Refining a nanobody against a winged helix-turn-helix regulator

The target is a winged helix-turn-helix transcriptional regulator from Weissella koreensis: MMLNDIGGKIKAASLLTDREFTRRVENKKLSATQLRFLKFIVLNRDNNLTTKQIERASLQGHATVSGVLRRLIRDGYTIESVNIHDRREKFIEPTEKGIQLVVANDKYLEIIDTMMLKDVSEDELDLLNRILDKIVTNLSSQI

The starting nanobody, numbered sequentially along its chain, is: QVQLQESGGGLVQPGGSLRLSCAASGTIFSYNLMGWYRQAPGKERELVASIWFDFLYIYAESVEGRFTISRDNVKNTLYLQMNSLKPEDTAMYYCRDQETDSWGQGTQVTVSS

Predicted complex (target, then binder):
Amino acid sequence: MMLNDIGGKIKAASLLTDREFTRRVENKKLSATQLRFLKFIVLNRDNNLTTKQIERASLQGHATVSGVLRRLIRDGYTIESVNIHDRREKFIEPTEKGIQLVVANDKYLEIIDTMMLKDVSEDELDLLNRILDKIVTNLSSQI
Amino acid sequence: QVQLQESGGGLVQPGGSLRLSCAASGTIFSYNLMGWYRQAPGKERELVASIWFDFLYIYAESVEGRFTISRDNVKNTLYLQMNSLKPEDTAMYYCRDQETDSWGQGTQVTVSS
């Protein structure tokens, strides 16, 4: 039987990833989580993305997602518009400022991935991906 | 460079099912934001489904509940399971890596009685 704290290791890796991102983008106003949401919005900008879709698609809690979206709007990275045909539905789109922020910072995520995977073989990475996919599936299937 | 190749299209009766596959090759990263798009004759290309990682999913309203996007990270293959097909689903279906803006050649789906 293997002694492990897989949840603790995953948490530690996540926190260190965020710390390394923050260190590289010093004095930026967005966290790694906020930048990932902005990137998602940018990459779907031509797809009539709604705030409801983002809230449903995210593993984050509703309050967390709403807070991120509010911050992105406040800081001028995204804008909302009301669906004229269903006023409870809001479309969300990036601004040019938001698009430029994603472009300027996207490579830091690649740099961090490279650091994280140092001395990790392709076979190890493939196995790790499969294991993480199973973990996510197991935890996501809880209703 | 990412190369994408769709397969699995064809002619099917209304109410039928098809499973589209998109094989990725080259230097594709398995966590890229991937999507299925479709274009019917005389219409603009539209998003059908999008997946980021294995758990962040978006579906067009017209296909929600009938279509399921998934991927196999070992095979570098994106799937679209299409159930309860309707004539309105007739279109050329395209696989896209949304991060690199790379497109496949498309696969035709025709739903007719």
């Amino acid at each position: 039987m293997m002694l492990n704290d897989i949840g603790g290791k995953i948490k530690a890796a996540s926190l260190l990833t965020d710390r390394e991102f923050t260190r590289r983008v010093e004095n930026k106003k967005l966290s790694a989580t906020q930048l990932r949401f902005l990137k998602f919005i940018v990459l779907n900008r031509d797809n009539n993305l709604t705030t409801k879709q983002i809230e449903r698609a995210s593993l984050q809690g509703h309050a967390t997602v709403s807070g991120v979206l509010r911050r992105l709007i406040r800081d001028g990275y995204t804008i909302e518009s009301v669906n004229i045909h269903d006023r409870r539905e809001k479309f969300i789109e990036p601004t040019e400022k938001g698009i430029q922020l994603v472009v300027a910072n996207d490579k830091y995520l690649e740099i961090i991935d490279t650091m994280m995977l140092k001395d990790v073989s392709e076979d190890e990475l493939d196995l790790l991906n499969r294991i993480l996919d199973k973990i996510v599936t197991n935890l996501s299937s809880q209703i | 460079q990412v190369q994408l190749q769709e397969s699995g299209g064809g002619l099917v009766q209304p109410g039928g099912s098809l499973r589209l596959s998109c094989a990725a090759s080259g230097t594709i990263f398995s966590y890229n934001l991937m999507g299925w798009y479709r274009q019917a004759p005389g219409k603009e290309r539209e998003l059908v489904a999008s997946i980021w990682f294995d758990f962040l999913y978006i579906y067009a309203e017209s296909v929600e509940g009938r279509f399921t996007i998934s991927r196999d990270n070992v095979k570098n293959t994106l799937y679209l399971q299409m159930n309860s097909l309707k004539p309105e689903d007739t279109a050329m279906y395209y696989c896209r890596d949304q991060e690199t803006d790379s497109w496949g050649q498309g696969t035709q789906v025709t739903v007719s009685s």

All structures and binding outcomes here are computational estimates, and none has been measured.

The first step changes the binder's Phe55 to Tyr in CDR2, where the ring rests on target Leu59. The change is predicted to strengthen binding and is kept. Tyrosine holds the same contact, and binder Ile58 now meets target Gln53. The added hydroxyl has no evident partner, so the source of the gain is unclear.

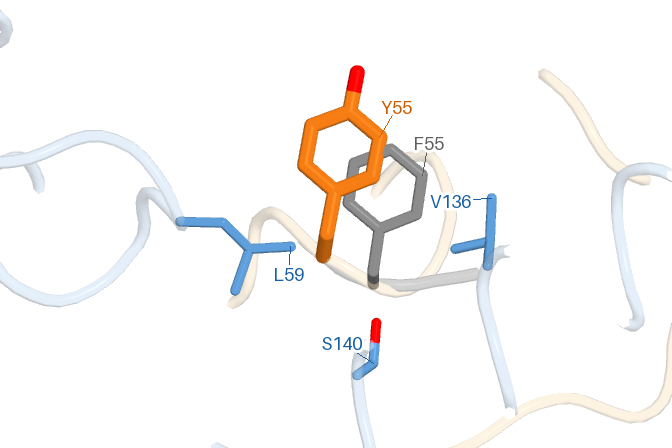
Phe55 to Tyr near target Leu59, Val136 and Ser140, with the old side chain gray, the new one orange and target residues blue. Only one of the repeated predictions is pictured each time, with dashes for its possible hydrogen bonds; the text follows the consensus of the predictions, so the two can differ.

Next come Leu33 to Phe in CDR1 and Tyr55 to Arg. The leucine lies against target Phe40 and Leu43, the tyrosine against Leu59. The pair ranks far worse and is dropped. No reliable bound structure emerges, and either extra bulk at 33 or charge at 55 could be responsible.

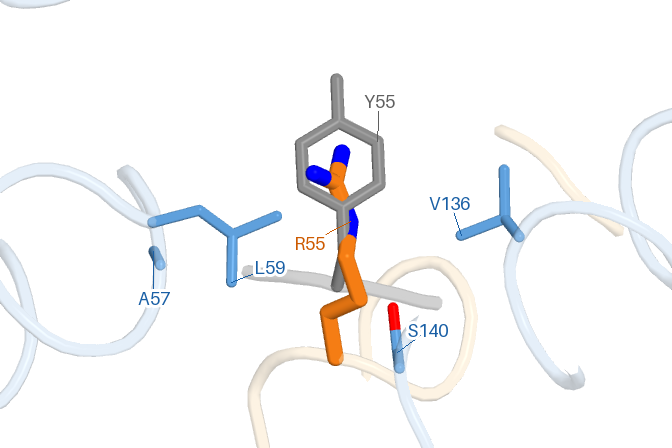
Tyr55 to Arg, with target Ala57, Leu59, Val136 and Ser140.

Trp52 to Leu shrinks a CDR2 residue that touches target Arg36, Lys39 and Phe40. This is computed to be favorable and becomes the best design so far. Leucine keeps Lys39 and Phe40, while binder Tyr31 gains hydrogen bonds to target Lys39 and Asp113 and contact with Glu110. Although binder Gln98 loses its bond to target Asn44, the smaller side chain may let CDR1 settle closer.

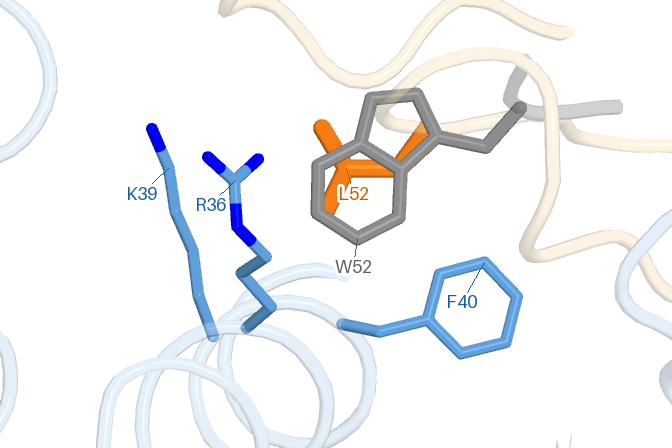
Trp52 to Leu, with target Arg36, Lys39 and Phe40.

Tyr57 to Glu puts an acid in CDR2, where the ring only grazes target Phe40, Ala57 and Ser58. It ranks worse and is not kept. Glutamate brushes Phe40 and Ala57, and binder Val74 loses contact with target Arg130. A negative charge without a salt bridge may be a liability here.

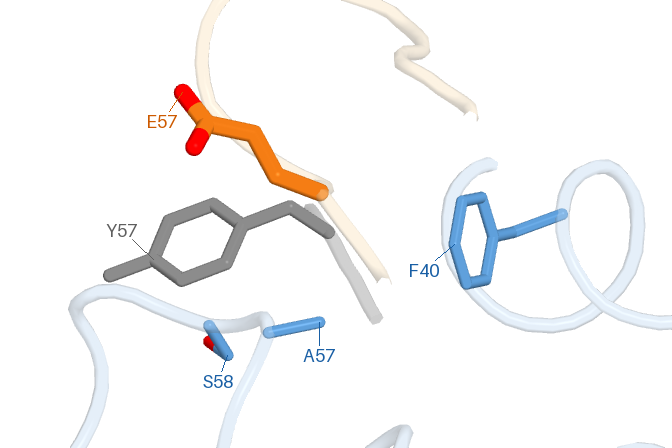
Tyr57 to Glu, with target Phe40, Ala57 and Ser58.

In CDR1, Tyr31 to Ser removes a ring that lies against target Glu110 and Asp113 and hydrogen-bonds to the latter. Predicted binding is essentially unchanged, and tyrosine stays. Serine retains only the bond from its backbone to target Lys39, which suggests that this bond matters more than the ring's contacts.

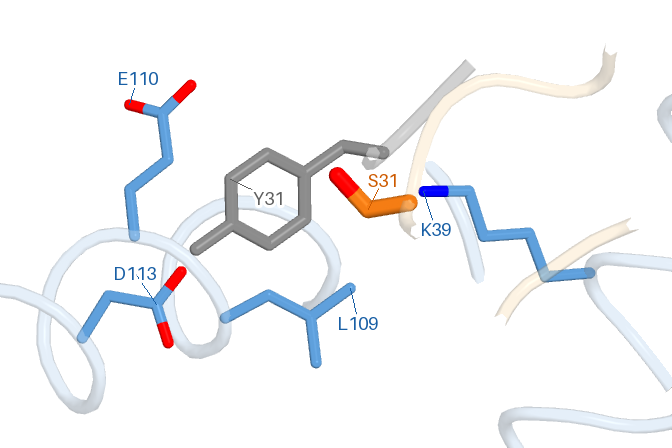
Tyr31 to Ser, with target Lys39, Leu109, Glu110 and Asp113.

The next step combines Ser50 to Arg with Leu56 to Ile, both in CDR2. The serine hydrogen-bonds to target Asn44, and the leucine sits against Arg36, Phe37 and Phe40. Together they are computed to be highly unfavorable and are discarded. The binder has no dependable placement, perhaps because arginine is too long or isoleucine branches too near the backbone.

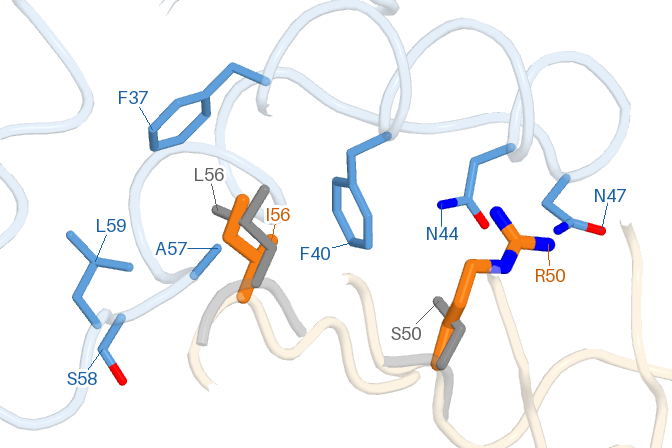
Leu56 to Ile and Ser50 to Arg, overlaid on the earlier design's pose near target Phe37, Phe40, Asn44 and Asn47.

Ile28 to Tyr, at a CDR1 position that just reaches target Glu110, is paired with Leu56 to Tyr at the Arg36, Phe37 and Phe40 patch. The variant ranks much worse and is set aside. Its bound arrangement is too uncertain to reveal which tyrosine causes the trouble.

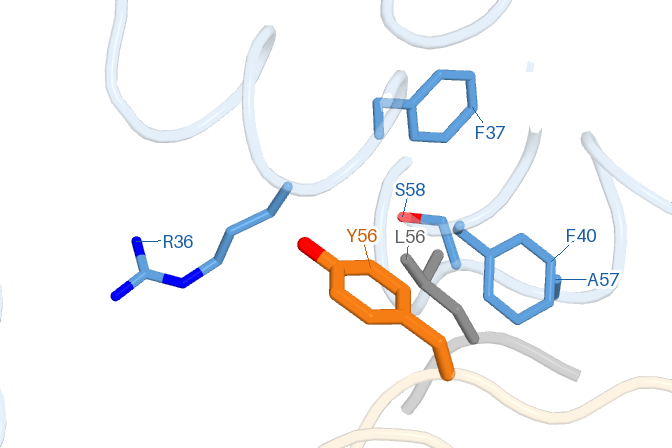
Leu56 to Tyr, with target Arg36, Phe37, Phe40, Ala57 and Ser58.

Tyr57 to Thr again replaces the ring skimming target Phe40, Ala57 and Ser58. The result ranks about the same, so the best design so far stands. Threonine's backbone hydrogen-bonds to that of target Ala57, while binder Tyr55 loses contact with target Arg36. The ring at 57 appears dispensable.

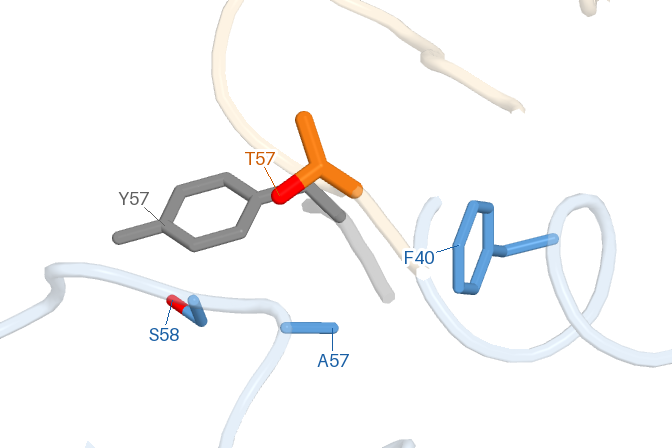
Tyr57 to Thr, with target Phe40, Ala57 and Ser58.

Phe29 to Ser alters a CDR1 residue with no consistent target contact, while Leu56 to Phe enlarges the one against target Arg36, Phe37 and Phe40. The combination is predicted to strengthen binding, and both changes carry forward. Ser29 only grazes target Glu110, whereas Phe56 keeps the leucine's partners and adds Ser58. An aromatic ring plausibly suits the two target phenylalanines, though the changes cannot be credited separately.

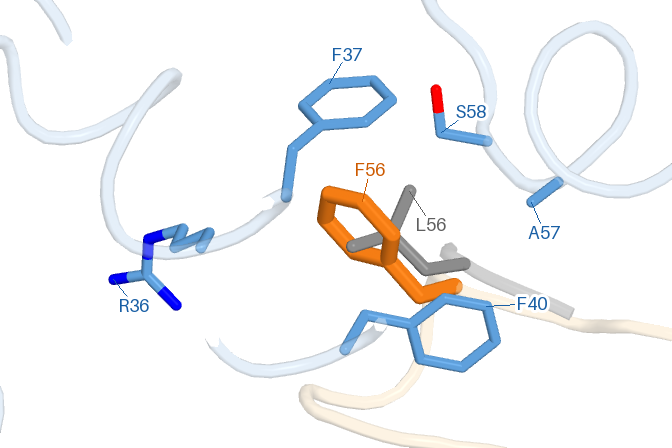
Leu56 to Phe, with target Arg36, Phe37, Phe40, Ala57 and Ser58.

Tyr31 to Asn comes with Tyr55 to Phe. Tyr31 bonds to target Lys39 and Asp113 and leans on Leu109 and Glu110, while Tyr55 touches Leu59. This pair is computed to be unfavorable and is dropped. Asn31 keeps the hydrogen bonds without the packing, and Phe55 touches target Leu59 and Gln60. The result fits the earlier preference for tyrosine at 55, but either change could contribute.

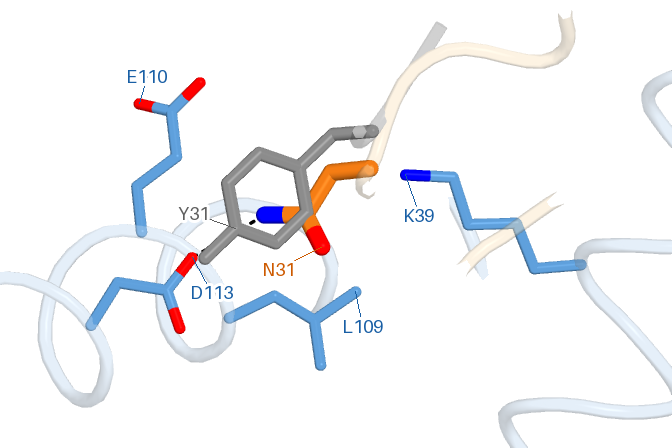
Tyr31 to Asn, with target Lys39, Leu109, Glu110 and Asp113.

Tyr55 to Lys trades the ring on target Leu59 for a flexible, charged chain. Predicted binding weakens sharply, and tyrosine remains. As with the variant carrying arginine here, no trustworthy complex results. A positive charge is probably a poor substitute for an aromatic surface beside this leucine.

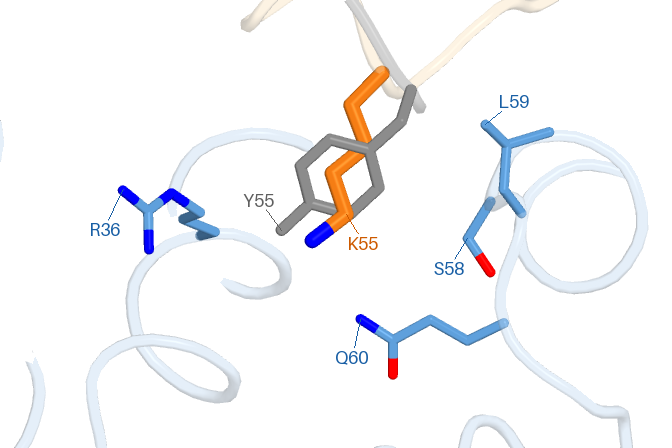
Tyr55 to Lys, with target Arg36, Ser58, Leu59 and Gln60.

Phe53 to Met changes a CDR2 ring that spans target Arg36, Lys39 and Leu109. It ranks worse and is not adopted. Methionine reaches only Arg36, and binder Tyr55 leaves target Leu59 for a hydrogen bond to Gln60. A broad ring seems better at covering the leucine and the nonpolar stems of the basic residues.

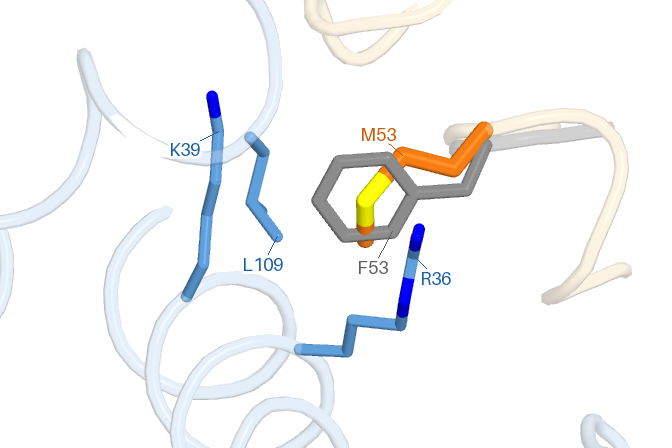
Phe53 to Met, with target Arg36, Lys39 and Leu109.

Leu52 to Phe and Phe56 to Leu swap two CDR2 side chains. Leu52 touches target Lys39, Phe40 and Leu43, and Phe56 touches Arg36, Phe37, Phe40 and Ser58. The swap is computed to be strongly unfavorable and is rejected. Phe52 gains Arg36 but loses Leu43, Leu56 loses Arg36, and binder Tyr31 no longer bonds to target Lys39. That bond was also absent with tryptophan at 52, so a ring there may hold CDR1 away, although the change at 56 may share the blame.

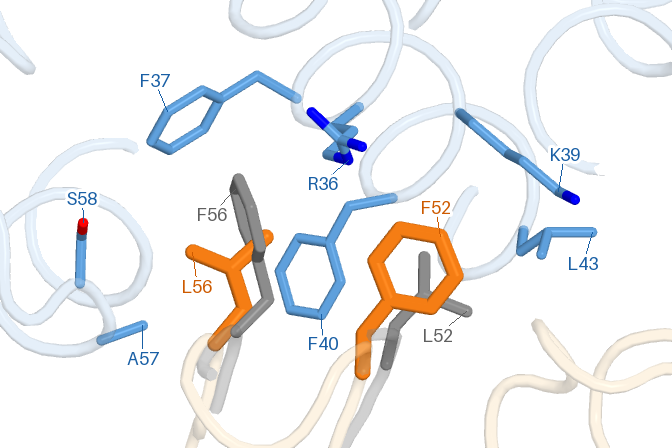
Phe56 to Leu and Leu52 to Phe, with target Arg36, Phe37, Lys39, Phe40 and Leu43.

Another step joins Tyr31 to Asn with Tyr57 to Asn. Tyr31 engages target Lys39, Leu109, Glu110 and Asp113, and Tyr57 now shares a backbone hydrogen bond with Ala57. The pair is predicted to weaken binding and is left behind. Both backbone bonds survive, but Asn31 makes no other contact, and binder Leu33 loses target Phe40 and Asn44. Asn31 has now appeared in two poorer variants, though never alone.

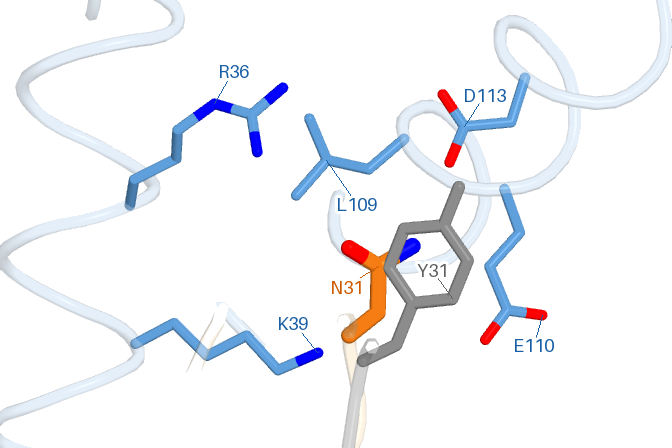
Tyr31 to Asn, with target Arg36, Lys39, Leu109, Glu110 and Asp113.

Leu33 to Phe is tried alone, replacing a leucine nestled against target Phe40, Leu43 and Asn44. It ranks far worse, so leucine stays. The ring keeps Leu43 and Asn44 but loses Phe40, and binder Ser50 loses its bond to Asn44. A rigid ring is probably too bulky for this spot.

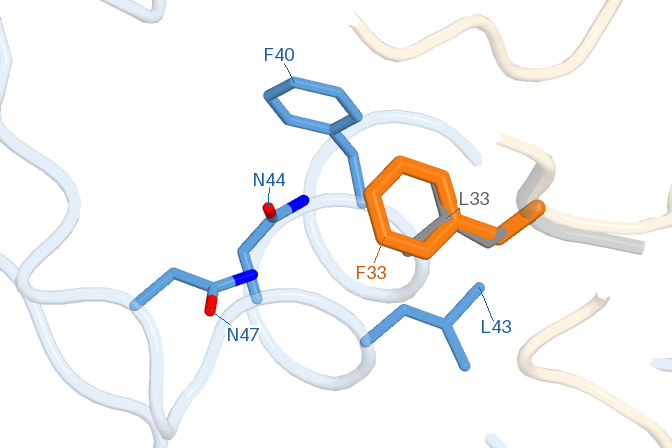
Leu33 to Phe, with target Phe40, Leu43, Asn44 and Asn47.

Leu52 to Thr shortens the side chain against target Lys39, Phe40 and Leu43. The change is predicted to weaken binding greatly and is discarded. Threonine touches only Phe40, and binder Tyr31 loses target Lys39 and Glu110. A new salt bridge between binder Asp54 and target Arg36 does not compensate. Position 52 apparently needs enough nonpolar reach, without the bulk of a ring.

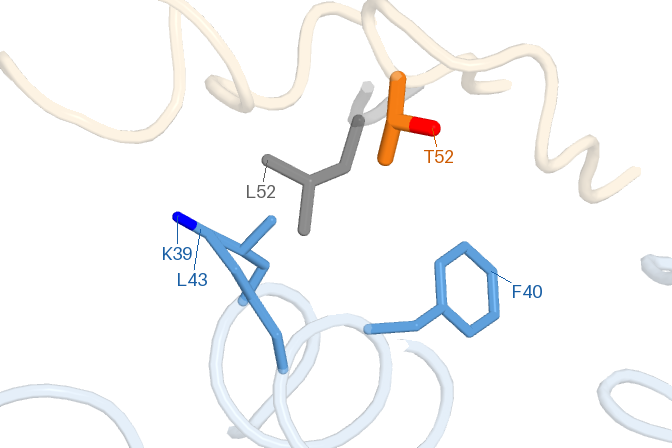
Leu52 to Thr, with target Lys39, Phe40 and Leu43.

Tyr31 to Leu puts a purely nonpolar side chain where tyrosine meets target Lys39, Leu109, Glu110 and Asp113. This is computed to be very unfavorable and is not kept. Leucine has no lasting target contact, even through its backbone, and binder Leu52 also loses Lys39. Since serine was tolerated, the likely problem is a hydrophobic group facing charged residues, more than the missing ring.

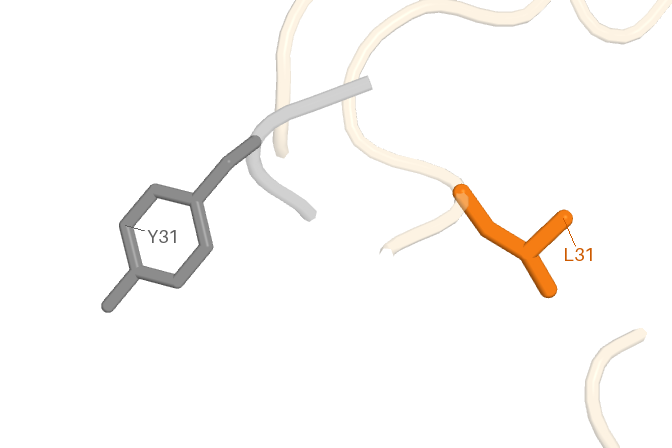
Tyr31 to Leu, with the old binder overlaid on the new pose and no target residue near enough to draw.

Leu33 to Gln is combined with Tyr57 to Lys. The leucine contacts target Phe40, Leu43 and Asn44, and the tyrosine's backbone bonds to Ala57. The pair ranks better, and both changes are kept. Gln33 stays against Leu43 and hydrogen-bonds to its backbone and to Asn44, while Lys57 only brushes Ala57. Binder Ser50 loses its own bond to Asn44. Glutamine's slim chain and polar tip offer a plausible explanation, though neither change is tested alone.

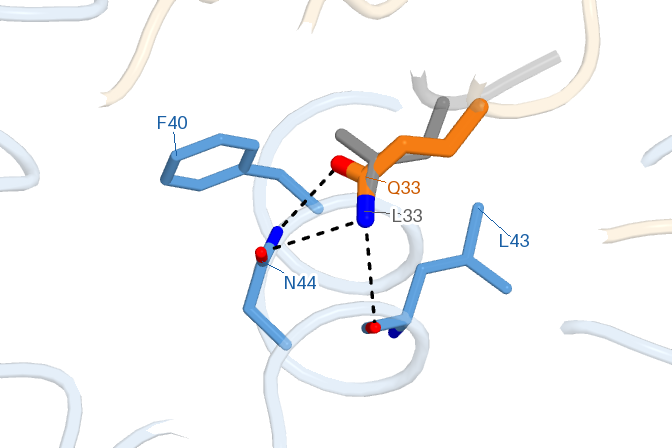
Leu33 to Gln, with target Phe40, Leu43 and Asn44.

This design is the best overall and ranks far better than the start, with a confidently predicted interface. It carries Ser29, Gln33, Leu52, Tyr55, Phe56 and Lys57: QVQLQESGGGLVQPGGSLRLSCAASGTISSYNQMGWYRQAPGKERELVASILFDYFKIYAESVEGRFTISRDNVKNTLYLQMNSLKPEDTAMYYCRDQETDSWGQGTQVTVSS

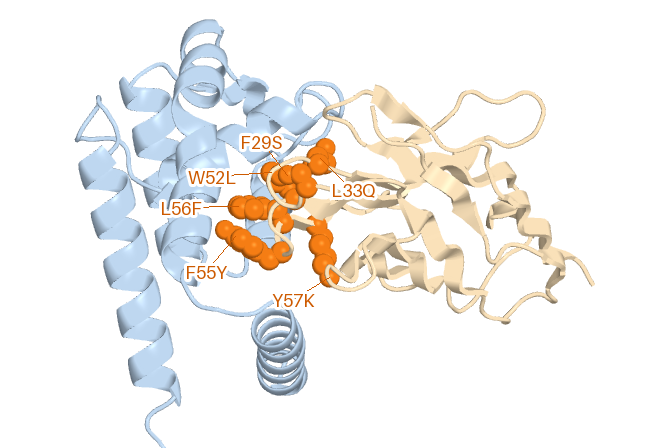
The final complex, with the target pale blue, the binder pale orange and side chains that differ from the start as orange spheres.

The predictions favor a nonpolar CDR2 surface on the target helix running from Arg36 to Asn44. On the binder, that means a medium-sized leucine at 52 against target Lys39, Phe40 and Leu43, and phenylalanine at 53 across Arg36, Lys39 and Leu109. Phenylalanine at 56 beside target Phe37 and Phe40 also appears suitable, although its evidence comes from paired changes. Tyrosine is preferred at 55, against target Leu59.

Around this core, the models favor polar contacts from CDR1. Binder position 31 does well with tyrosine or, in an earlier design, serine, both keeping the backbone bond to target Lys39. Glutamine at 33, tested only alongside Lys57, hydrogen-bonds to target Leu43 and Asn44. Binder Gln98 in CDR3 and the framework salt bridge from Glu64 to target Arg56 add contacts that no step changes directly.

The predictions argue against leucine at binder position 31, phenylalanine at 33, a ring or a short polar residue at 52, methionine at 53, positive charge at 55 and glutamate at the otherwise fairly tolerant position 57.